Researcher: The target is an NlpC/P60 domain-containing protein, possibly just one domain of it: MTVAVDTISRNALRWADEHLDSTAYTTRCLAFVEDAIERANEVEIFGGDYAGESADRYGATHTADPAPPGAFVFYRSVGDIEGIRRDWGHVGLSMGDGRVIHAWDRVRVDEASALASLSPAPGWEPLSFRGWTPLSRILEGSRPATWTTDAATAAAHQQAQWLEQDRRGSAPTR

The starting nanobody, numbered sequentially along the chain, is: QVQLVESGGGLVQAEGSLRLSCLVSGDISGPYVMGWYRQAPGKQREFVARIAPDGDTGYADSVRGRFTISKDNSKKTLYLQMGSLQPEDTAVYYCRLESFVYYWGQGTQVTVSS

Modelled complex:
């Protein structure tokens, strides 16, 4: 497990680094760290539906500095979504040296202690550190998964399915 | 409030086809990814397919080449076209919308008989 965990963390951090400055994950901090684990390692992991819930489910109870590479580092982040005021949370991926790579306004690297200084969106409280979860815990219950695009095969099957619809007297809208 | 409602499930014979729909209601700010997941009895929920805002798609190996994900933004509807269905495709199929929060539909049952 420890050797496999080290490989998984290195792959995830390399993937995350390749996304530095990307705005593709703006507003989706949990998805960013999950994709980093999942896409770089062909696995599926299972947490909550938002960062705060993931922190609850994994037990973000570790506070020792620095978090090991590949740990999820959780922050309290309170604001309103759909009229519900809650700690929705924020999460980043530990780089192992006291820095966190995370999706804020863009994918960026900040010192773990400096995230509390980031300017929150209007109506949101500043981040405050909550704790971290080691990658070994995040991988509990994980399963193999593939995340590649198969556009040529999908297009062939789409065409076959449209022909089947036409045979039944239904035409696809185009 | 964001809600996802799946439809199109049912009983179908092996090698048959089904098209699942997921209607999105409510306001969603920012970019989001949509996907389909499924859960067979006694099994962990598993990824089936996803579609990114730019149209990029991904599939689980078990469905690659048989299933096609697509969306119609004007109708706020996500689709899963399922072909060459096998009994092992029997599951409750869930629509997921991934924004700041992951939203889930209540699911639609697909049963493939041999």
């Amino acid at each position: 497990m420890t050797v496999a965990v080290d490989t998984i963390s290195r792959n995830a951090l390399r993937w995350a680094d390749e996304h530095l400055d990307s705005t593709a994950y703006t507003t989706r901090c949990l998805a960013f760290v999950e994709d980093a684990i999942e896409r770089a390692n062909e696995v599926e992991i299972f947490g909550g539906d938002y960062a705060g819930e993931s922190a609850d489910r994994y037990g973000a109870t570790h506070t020792a500095d620095p978090a090991p590479p590949g740990a999820f580092v959780f922050y309290r982040s309170v604001g309103d979504i759909e009229g519900i005021r809650r700690d929705w949370g924020h999460v980043g991926l530990s780089m192992g040296d006291g820095r966190v790579i995370h999706a804020w306004d863009r994918v960026r690297v900040d010192e773990a202690s400096a995230l509390a200084s980031l300017s929150p969106a209007p109506g949101w409280e500043p981040l405050s550190f909550r704790g971290w979860t080691p990658l070994s815990r995040i991988l509990e219950g994980s399963r193999p998964a593939t995340w590649t695009t198969d556009a040529a095969t999908a297009a062939a099957h789409q065409q076959a399915q449209w022909l089947e619809q036409d045979r039944r007297g239904s035409a696809p809208t185009r | 409030q964001v809600q996802l409602v799946e439809s199109g499930g049912g009983l179908v014979q092996a090698e048959g086809s089904l098209r699942l729909s997921c209607l999105v209601s409510g306001d969603i700010s920012g970019p989001y990814v949509m996907g389909w997941y499924r859960q067979a009895p006694g099994k962990q929920r598993e990824f089936v397919a996803r579609i990114a805002p730019d149209g990029d798609t991904g599939y689980a190996d078990s469905v690659r080449g048989r299933f096609t994900i697509s969306k119609d933004n004007s109708k706020k509807t996500l689709y899963l076209q399922m072909g060459s269905l096998q009994p092992e495709d029997t599951a409750v199929y869930y629509c997921r919308l991934e924004s700041f929060v992951y939203y889930w539909g209540q699911g639609t049952q697909v049963t493939v008989s041999s």

Modeller: Every structure here is a prediction, and each effect on binding comes from a computed interface score rather than an experiment.

Researcher: The first trial is D56W, in the nanobody's CDR2. What happens?

Modeller: Predicted binding is reduced. The binder's Asp56 makes a hydrogen bond to the target's Thr149. Tryptophan gives that up and lies against target residues His157, Ala160, Gln161 and Glu164, with the nanobody in a different pose. The large ring may find room only by displacing the binder, at a cost its new contacts don't repay. The starting design remains the incumbent, the best so far.

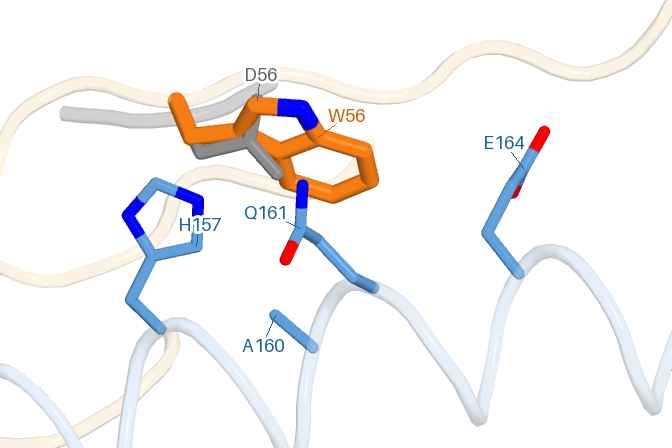
D56W near target His157, Ala160, Gln161 and Glu164, with the old binder laid onto the new pose, the old side chain gray, the new one orange and target residues blue. Only one of the repeated predictions is pictured each time, with dashes for its possible hydrogen bonds; some don't hold up in repeat predictions, and the text doesn't count them.

Researcher: What about F100Q, in CDR3?

Modeller: It is superior by the score and becomes the incumbent. Phe100 packs against the target's Thr27, Ile81, Trp88 and Trp124, whereas glutamine keeps only Ile81. The pose shifts, and the binder also loses Arg50's packing on target Trp147 and the hydrogen bonds from Asp56 and Arg64 to target Thr149 and Thr148. These losses don't explain a gain. Perhaps the slimmer, polar side chain lets the loop settle more comfortably.

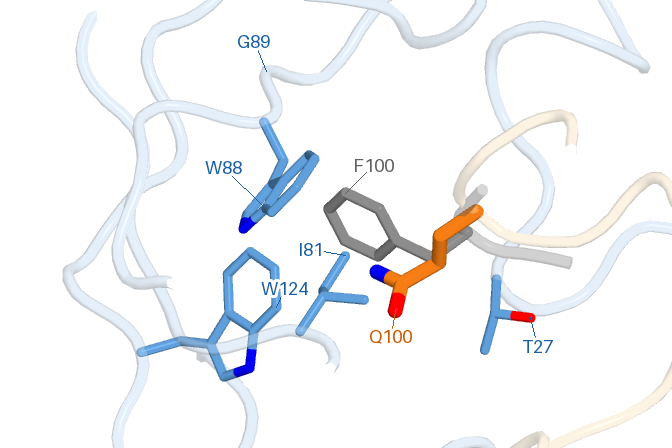
F100Q with target residues Thr27, Ile81, Trp88, Gly89 and Trp124.

Researcher: How does D56W fare now that the binder carries Gln100?

Modeller: Predicted binding is greatly reduced, so the mutation is dropped. In this incumbent, Asp56 has no steady contact with the target, yet with tryptophan there the complex cannot be modelled with confidence. Since there is no stable bond to lose, the bulk of the ring is the likelier problem in both backgrounds.

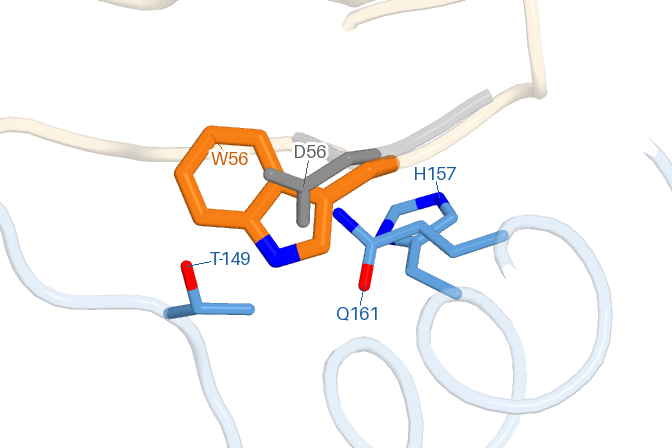
D56W near target Thr149, His157 and Gln161, with the variant laid onto the earlier design's pose.

Researcher: And E98S, in CDR3?

Modeller: That is far inferior by the score. The binder's Glu98 forms a salt bridge with the target's Arg28 and rests against its Ala31. Serine is short and uncharged, and no reliable pose emerges with it. I infer that a negative charge facing that arginine helps locate the loop. Glu98 stays.

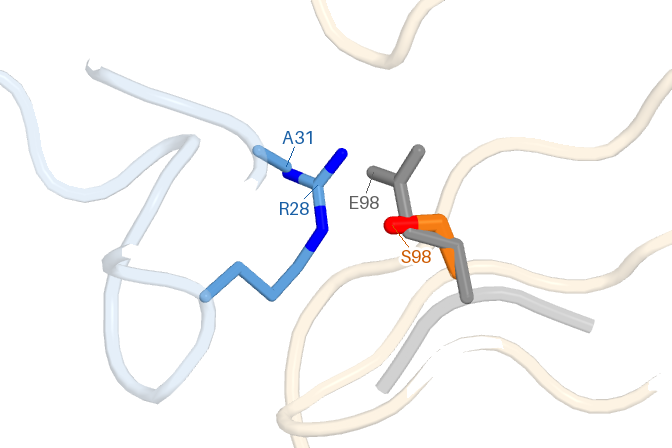
E98S beside target Arg28 and Ala31.

Researcher: What does S99A do, one residue along?

Modeller: It leaves predicted binding essentially unchanged. Ser99 only grazes the target's Thr27 and Arg28, and alanine grazes just Arg28. Elsewhere, the binder gains a backbone hydrogen bond from Pro31 to target Arg28, packing of Arg50 on target Trp147, and a salt bridge from Asp56 to target Arg39. It loses the packing of Asp61 and Val101 on target Thr146 and Tyr50. The serine hydroxyl appears dispensable, but with no net gain the incumbent stands.

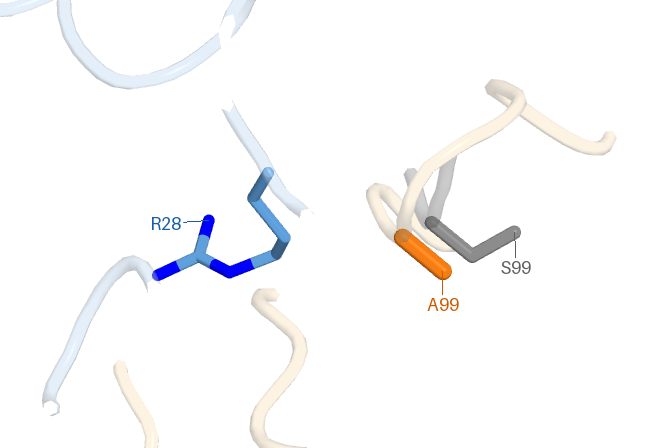
S99A next to target Arg28.

Researcher: What comes of P31G, in CDR1?

Modeller: A large reduction in predicted binding. The binder's Pro31 merely brushes target Thr26, Thr27 and Arg28, so direct contacts hardly explain why the glycine variant has no dependable pose. Proline restricts the backbone while glycine frees it, so this residue may hold CDR1 in a useful shape. The proline is retained.

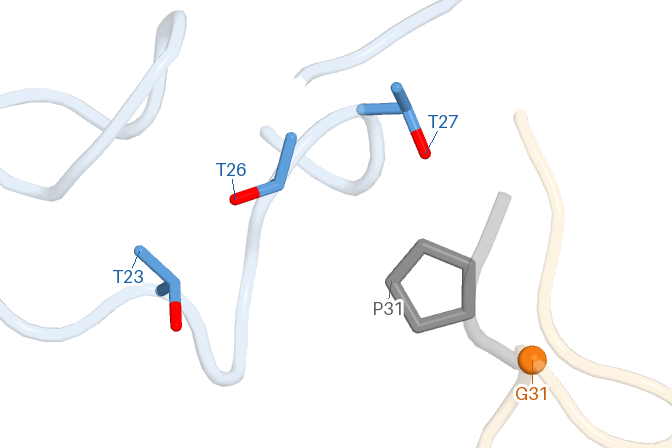
P31G near target Thr23, Thr26 and Thr27, with the variant laid onto the earlier design's pose.

Researcher: How does E98D compare?

Modeller: Predicted binding is improved, and Asp98 joins Gln100 in the incumbent. Glutamate's salt bridge to target Arg28 and its packing on target Ala31 give way to only a light touch on Arg28, so the contacts don't account for the gain. Unlike serine, aspartate keeps the negative charge. It may still attract the arginine while fitting more easily, being one carbon shorter than glutamate.

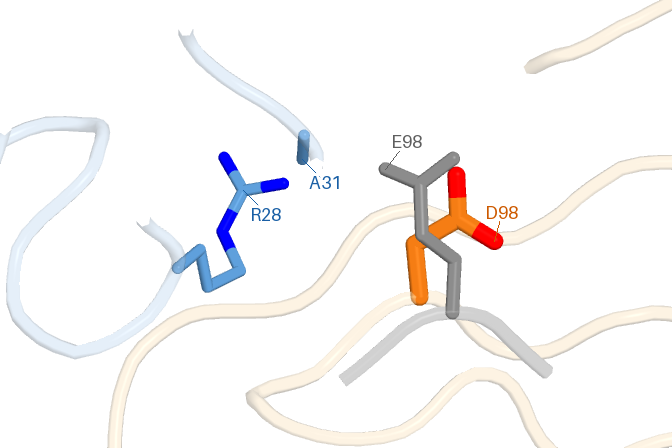
E98D beside target Arg28 and Ala31.

Researcher: What is the effect of G58E, in CDR2?

Modeller: The variant is superior by the score, so Glu58 is carried forward too. Gly58 scarcely reaches the target's Thr148. Glutamate packs against target Arg39 and Trp147 and forms a salt bridge with that arginine. The binder's Thr57 also gains a backbone-to-backbone hydrogen bond with target Asp150, and its Asp61 a hydrogen bond to target Thr148. The new side chain plausibly works twice over, filling space with its carbon chain and pairing charges at its tip.

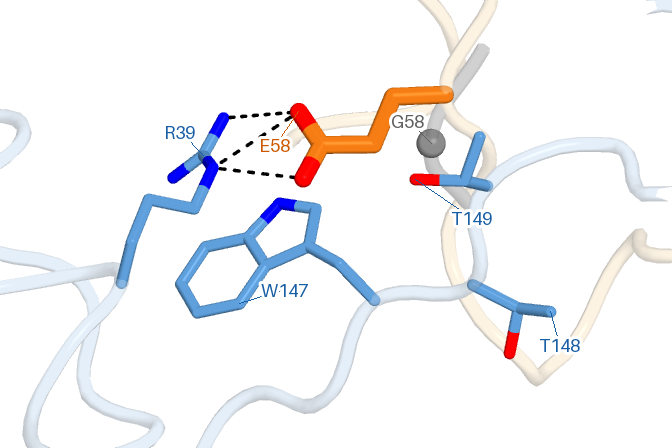
G58E with target Arg39, Trp147, Thr148 and Thr149.

Researcher: What about Y102N, in CDR3?

Modeller: Predicted binding is sharply reduced. The binder's Tyr102 packs against target Leu30, Ala31, Glu34 and Asp49. It also hydrogen-bonds to Glu34 and the backbone of Ala31, while its own backbone pairs with that of Asp49. With asparagine, the pose becomes uncertain. A small amide can form hydrogen bonds but probably cannot span this site, and the incumbent keeps its tyrosine.

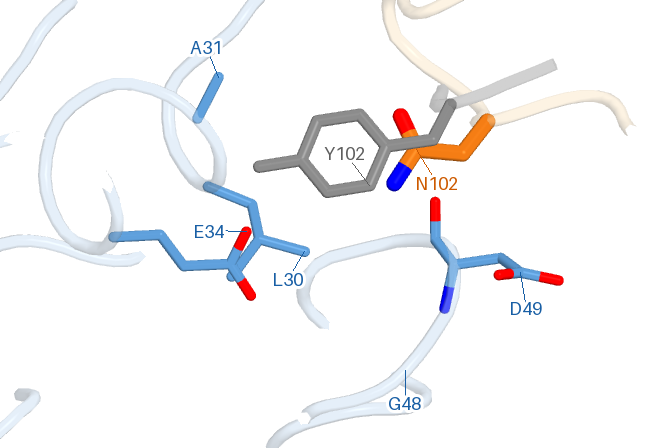
Y102N among target Leu30, Ala31, Glu34, Gly48 and Asp49.

Researcher: And D56G, in CDR2?

Modeller: The score puts it about level with the incumbent, which stays. By now Asp56 hydrogen-bonds to the target's His157, while glycine makes no lasting contact. The binder's Asp61 picks up packing on target Trp147 and a hydrogen bond to the backbone of target Thr148, which may compensate. Position 56 seems to tolerate losing its side chain better than gaining a bulky one.

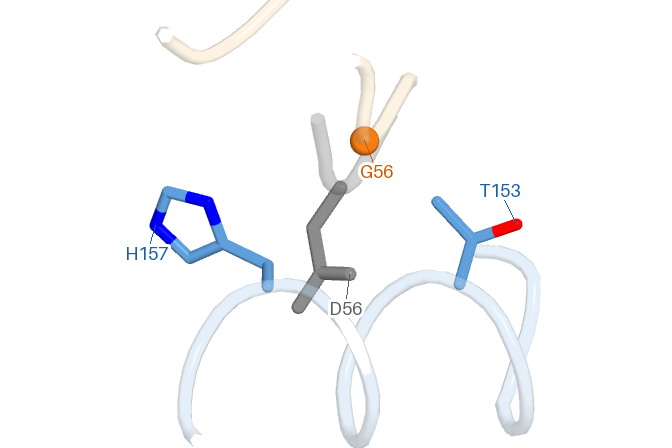
D56G near target Thr153 and His157.

Researcher: How does Y102Q do?

Modeller: It is far inferior by the score and is set aside. Glutamine reaches further than asparagine, but again there is no trustworthy pose to replace tyrosine's network with target Leu30, Ala31, Glu34 and Asp49. A longer polar side chain apparently cannot stand in for the broad, rigid ring.

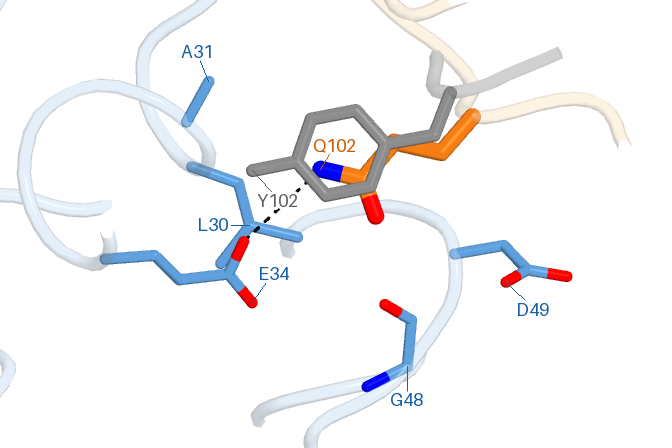
Y102Q among target Leu30, Ala31, Glu34, Gly48 and Asp49.

Researcher: What happens with D98W?

Modeller: Predicted binding is much reduced. Asp98 has only slight contact with the target's Arg28, yet the tryptophan variant cannot be placed confidently. Small serine and large tryptophan both fare badly here, and both remove the negative charge. That supports an electrostatic role, though tryptophan may also crowd the site. Asp98 remains.

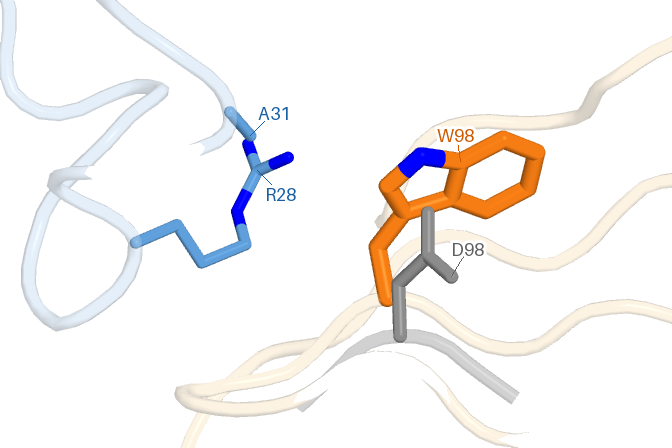
D98W beside target Arg28 and Ala31.

Researcher: And Y102I?

Modeller: By the score it is far inferior, with no convincing pose. Isoleucine is hydrophobic, but it is branched, shorter than tyrosine and has no side-chain group to hydrogen-bond with target Glu34 or Ala31. Taken with the two amides, this suggests the site needs ring packing and polar reach together. Tyr102 stays.

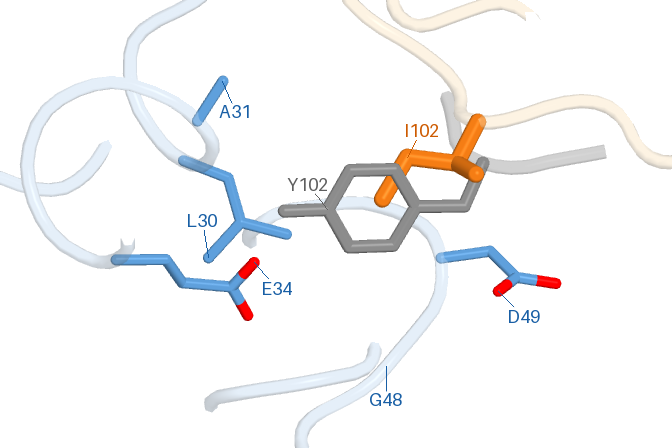
Y102I among target Leu30, Ala31, Glu34, Gly48 and Asp49.

Researcher: What does Y103N do, next door in CDR3?

Modeller: It brings a steep reduction in predicted binding and is not kept. The binder's Tyr103 lies against the target's Glu82, and with asparagine the placement of the nanobody is in doubt. The ring may provide a packing surface that the small amide lacks, or help support the loop that presents Tyr102.

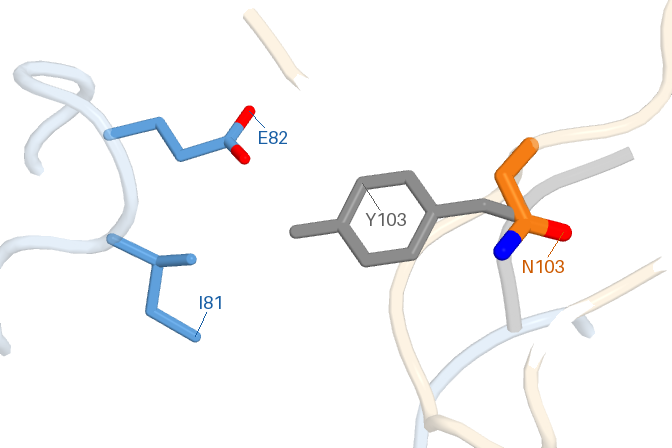
Y103N near target Ile81 and Glu82, with the variant laid onto the earlier design's pose.

Researcher: How about S99V?

Modeller: Predicted binding is greatly reduced, so Ser99 stays. Serine skims the target's Arg28, and valine likewise only skims its Thr27 and Arg28. The visible loss is elsewhere, as the binder's Tyr103 no longer packs on target Glu82. Since alanine is tolerated, the missing hydroxyl is an unlikely cause. Valine's branching may instead distort CDR3.

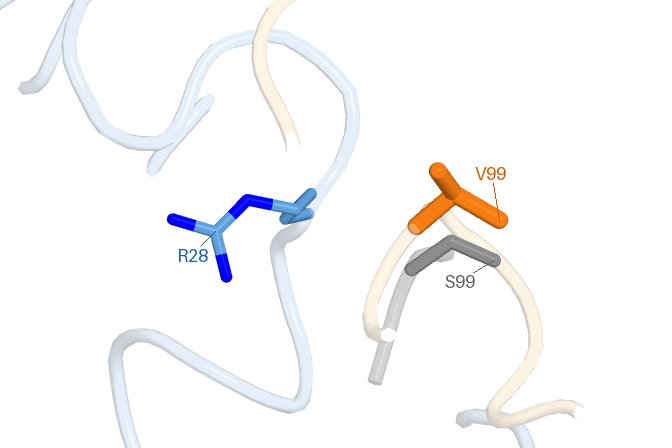
S99V next to target Arg28.

Researcher: What is the result of V33T, in CDR1?

Modeller: Predicted binding is about unchanged. Val33 packs against the target's Arg28, while threonine, similar in shape but with a hydroxyl replacing a methyl, makes only marginal contact. That bit of hydrophobic packing seems to contribute little. The incumbent keeps valine.

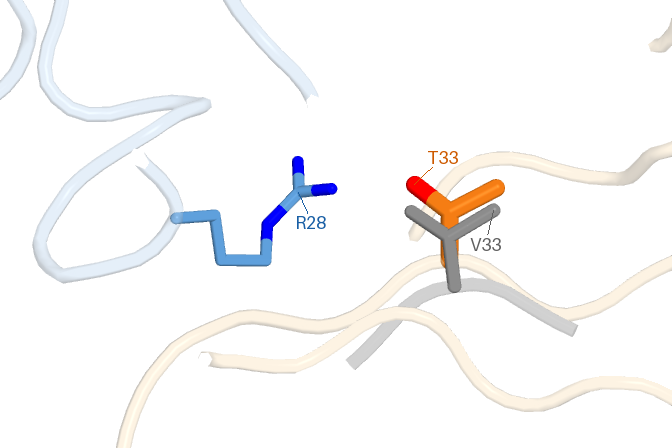
V33T next to target Arg28.

Researcher: And Y59D, in CDR2?

Modeller: It is roughly equal by the score and is not adopted. Tyr59 hydrogen-bonds to the target's Thr148 backbone to backbone, and aspartate preserves that bond. The binder's Asp61 also gains packing on target Trp147. A contact made through the main chain can survive a drastic change of side chain, which probably explains the tolerance.

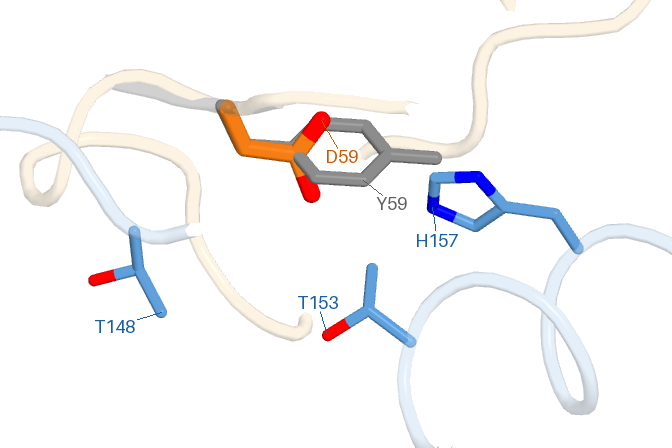
Y59D near target Thr148, Thr153 and His157, with the old binder laid onto the new pose.

Researcher: What about R50Y, in CDR2?

Modeller: Predicted binding is heavily reduced, and the mutation is discarded. The binder's Arg50 forms a salt bridge with target Asp35, though it also sits near the like charge of target Arg39. Tyrosine removes both interactions and makes only glancing contact with Arg39. Binder Glu58 stops packing on that arginine, Asp61 loses its backbone pairing with target Thr146, and Tyr102 its hydrogen bond to the backbone of target Ala31. The salt bridge and the fit around it seem to outweigh any repulsion.

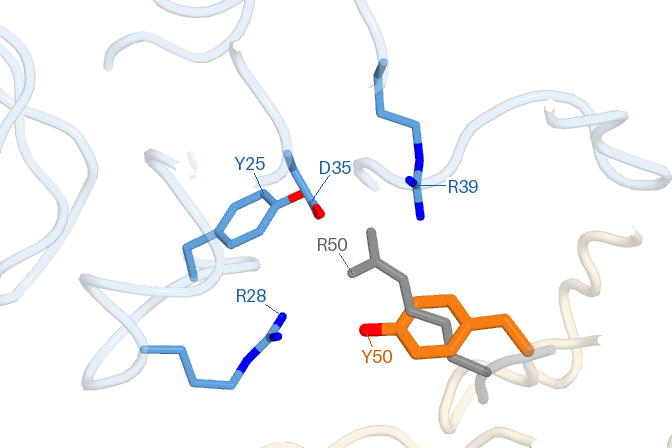
R50Y with target Tyr25, Arg28, Asp35 and Arg39.

Researcher: Which design is best overall?

Modeller: The one carrying F100Q, E98D and G58E. Its predicted binding is greatly improved over the start, and its interface is modelled with confidence. Its sequence is: QVQLVESGGGLVQAEGSLRLSCLVSGDISGPYVMGWYRQAPGKQREFVARIAPDGDTEYADSVRGRFTISKDNSKKTLYLQMGSLQPEDTAVYYCRLDSQVYYWGQGTQVTVSS

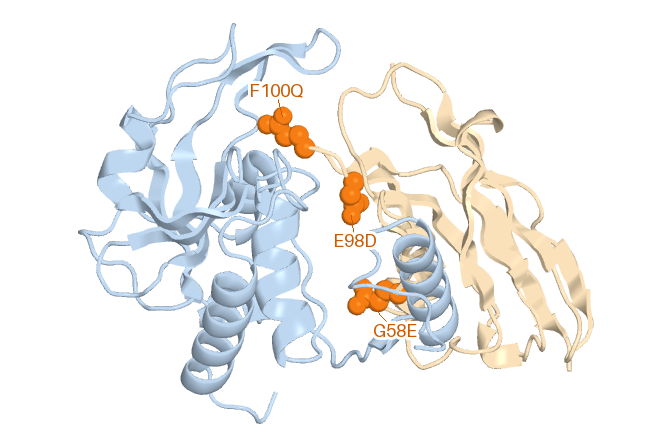
The whole final complex, with the target pale blue, the binder pale orange and the side chains that differ from the start as orange spheres.

Researcher: So what does this target want from a binder?

Modeller: In CDR3, the predictions favor tyrosine at 102, against target Leu30, Ala31, Glu34 and Asp49, and another at 103, against target Glu82. They prefer glutamine to phenylalanine at 100, and serine or alanine at 99. They also favor complementary charges: an acid at binder position 98, preferably aspartate, near target Arg28, glutamate at 58 for target Arg39, and arginine at 50 for target Asp35.

Backbone hydrogen bonds from binder positions 57, 59 and 61 to target Asp150, Thr148 and Thr146 extend the interface. The framework contributes too, with Glu46 meeting target Arg143, Phe47 on target Trp147 and Trp104 bonding to target Asp49, though these three are untested by mutation. Binder positions 33, 56 and 59 allow some latitude.

The predictions argue against tryptophan at 56, valine at 99, glycine in place of Pro31, removing the charge at 50 or 98, and trading either of those CDR3 tyrosines for a smaller, nonaromatic side chain.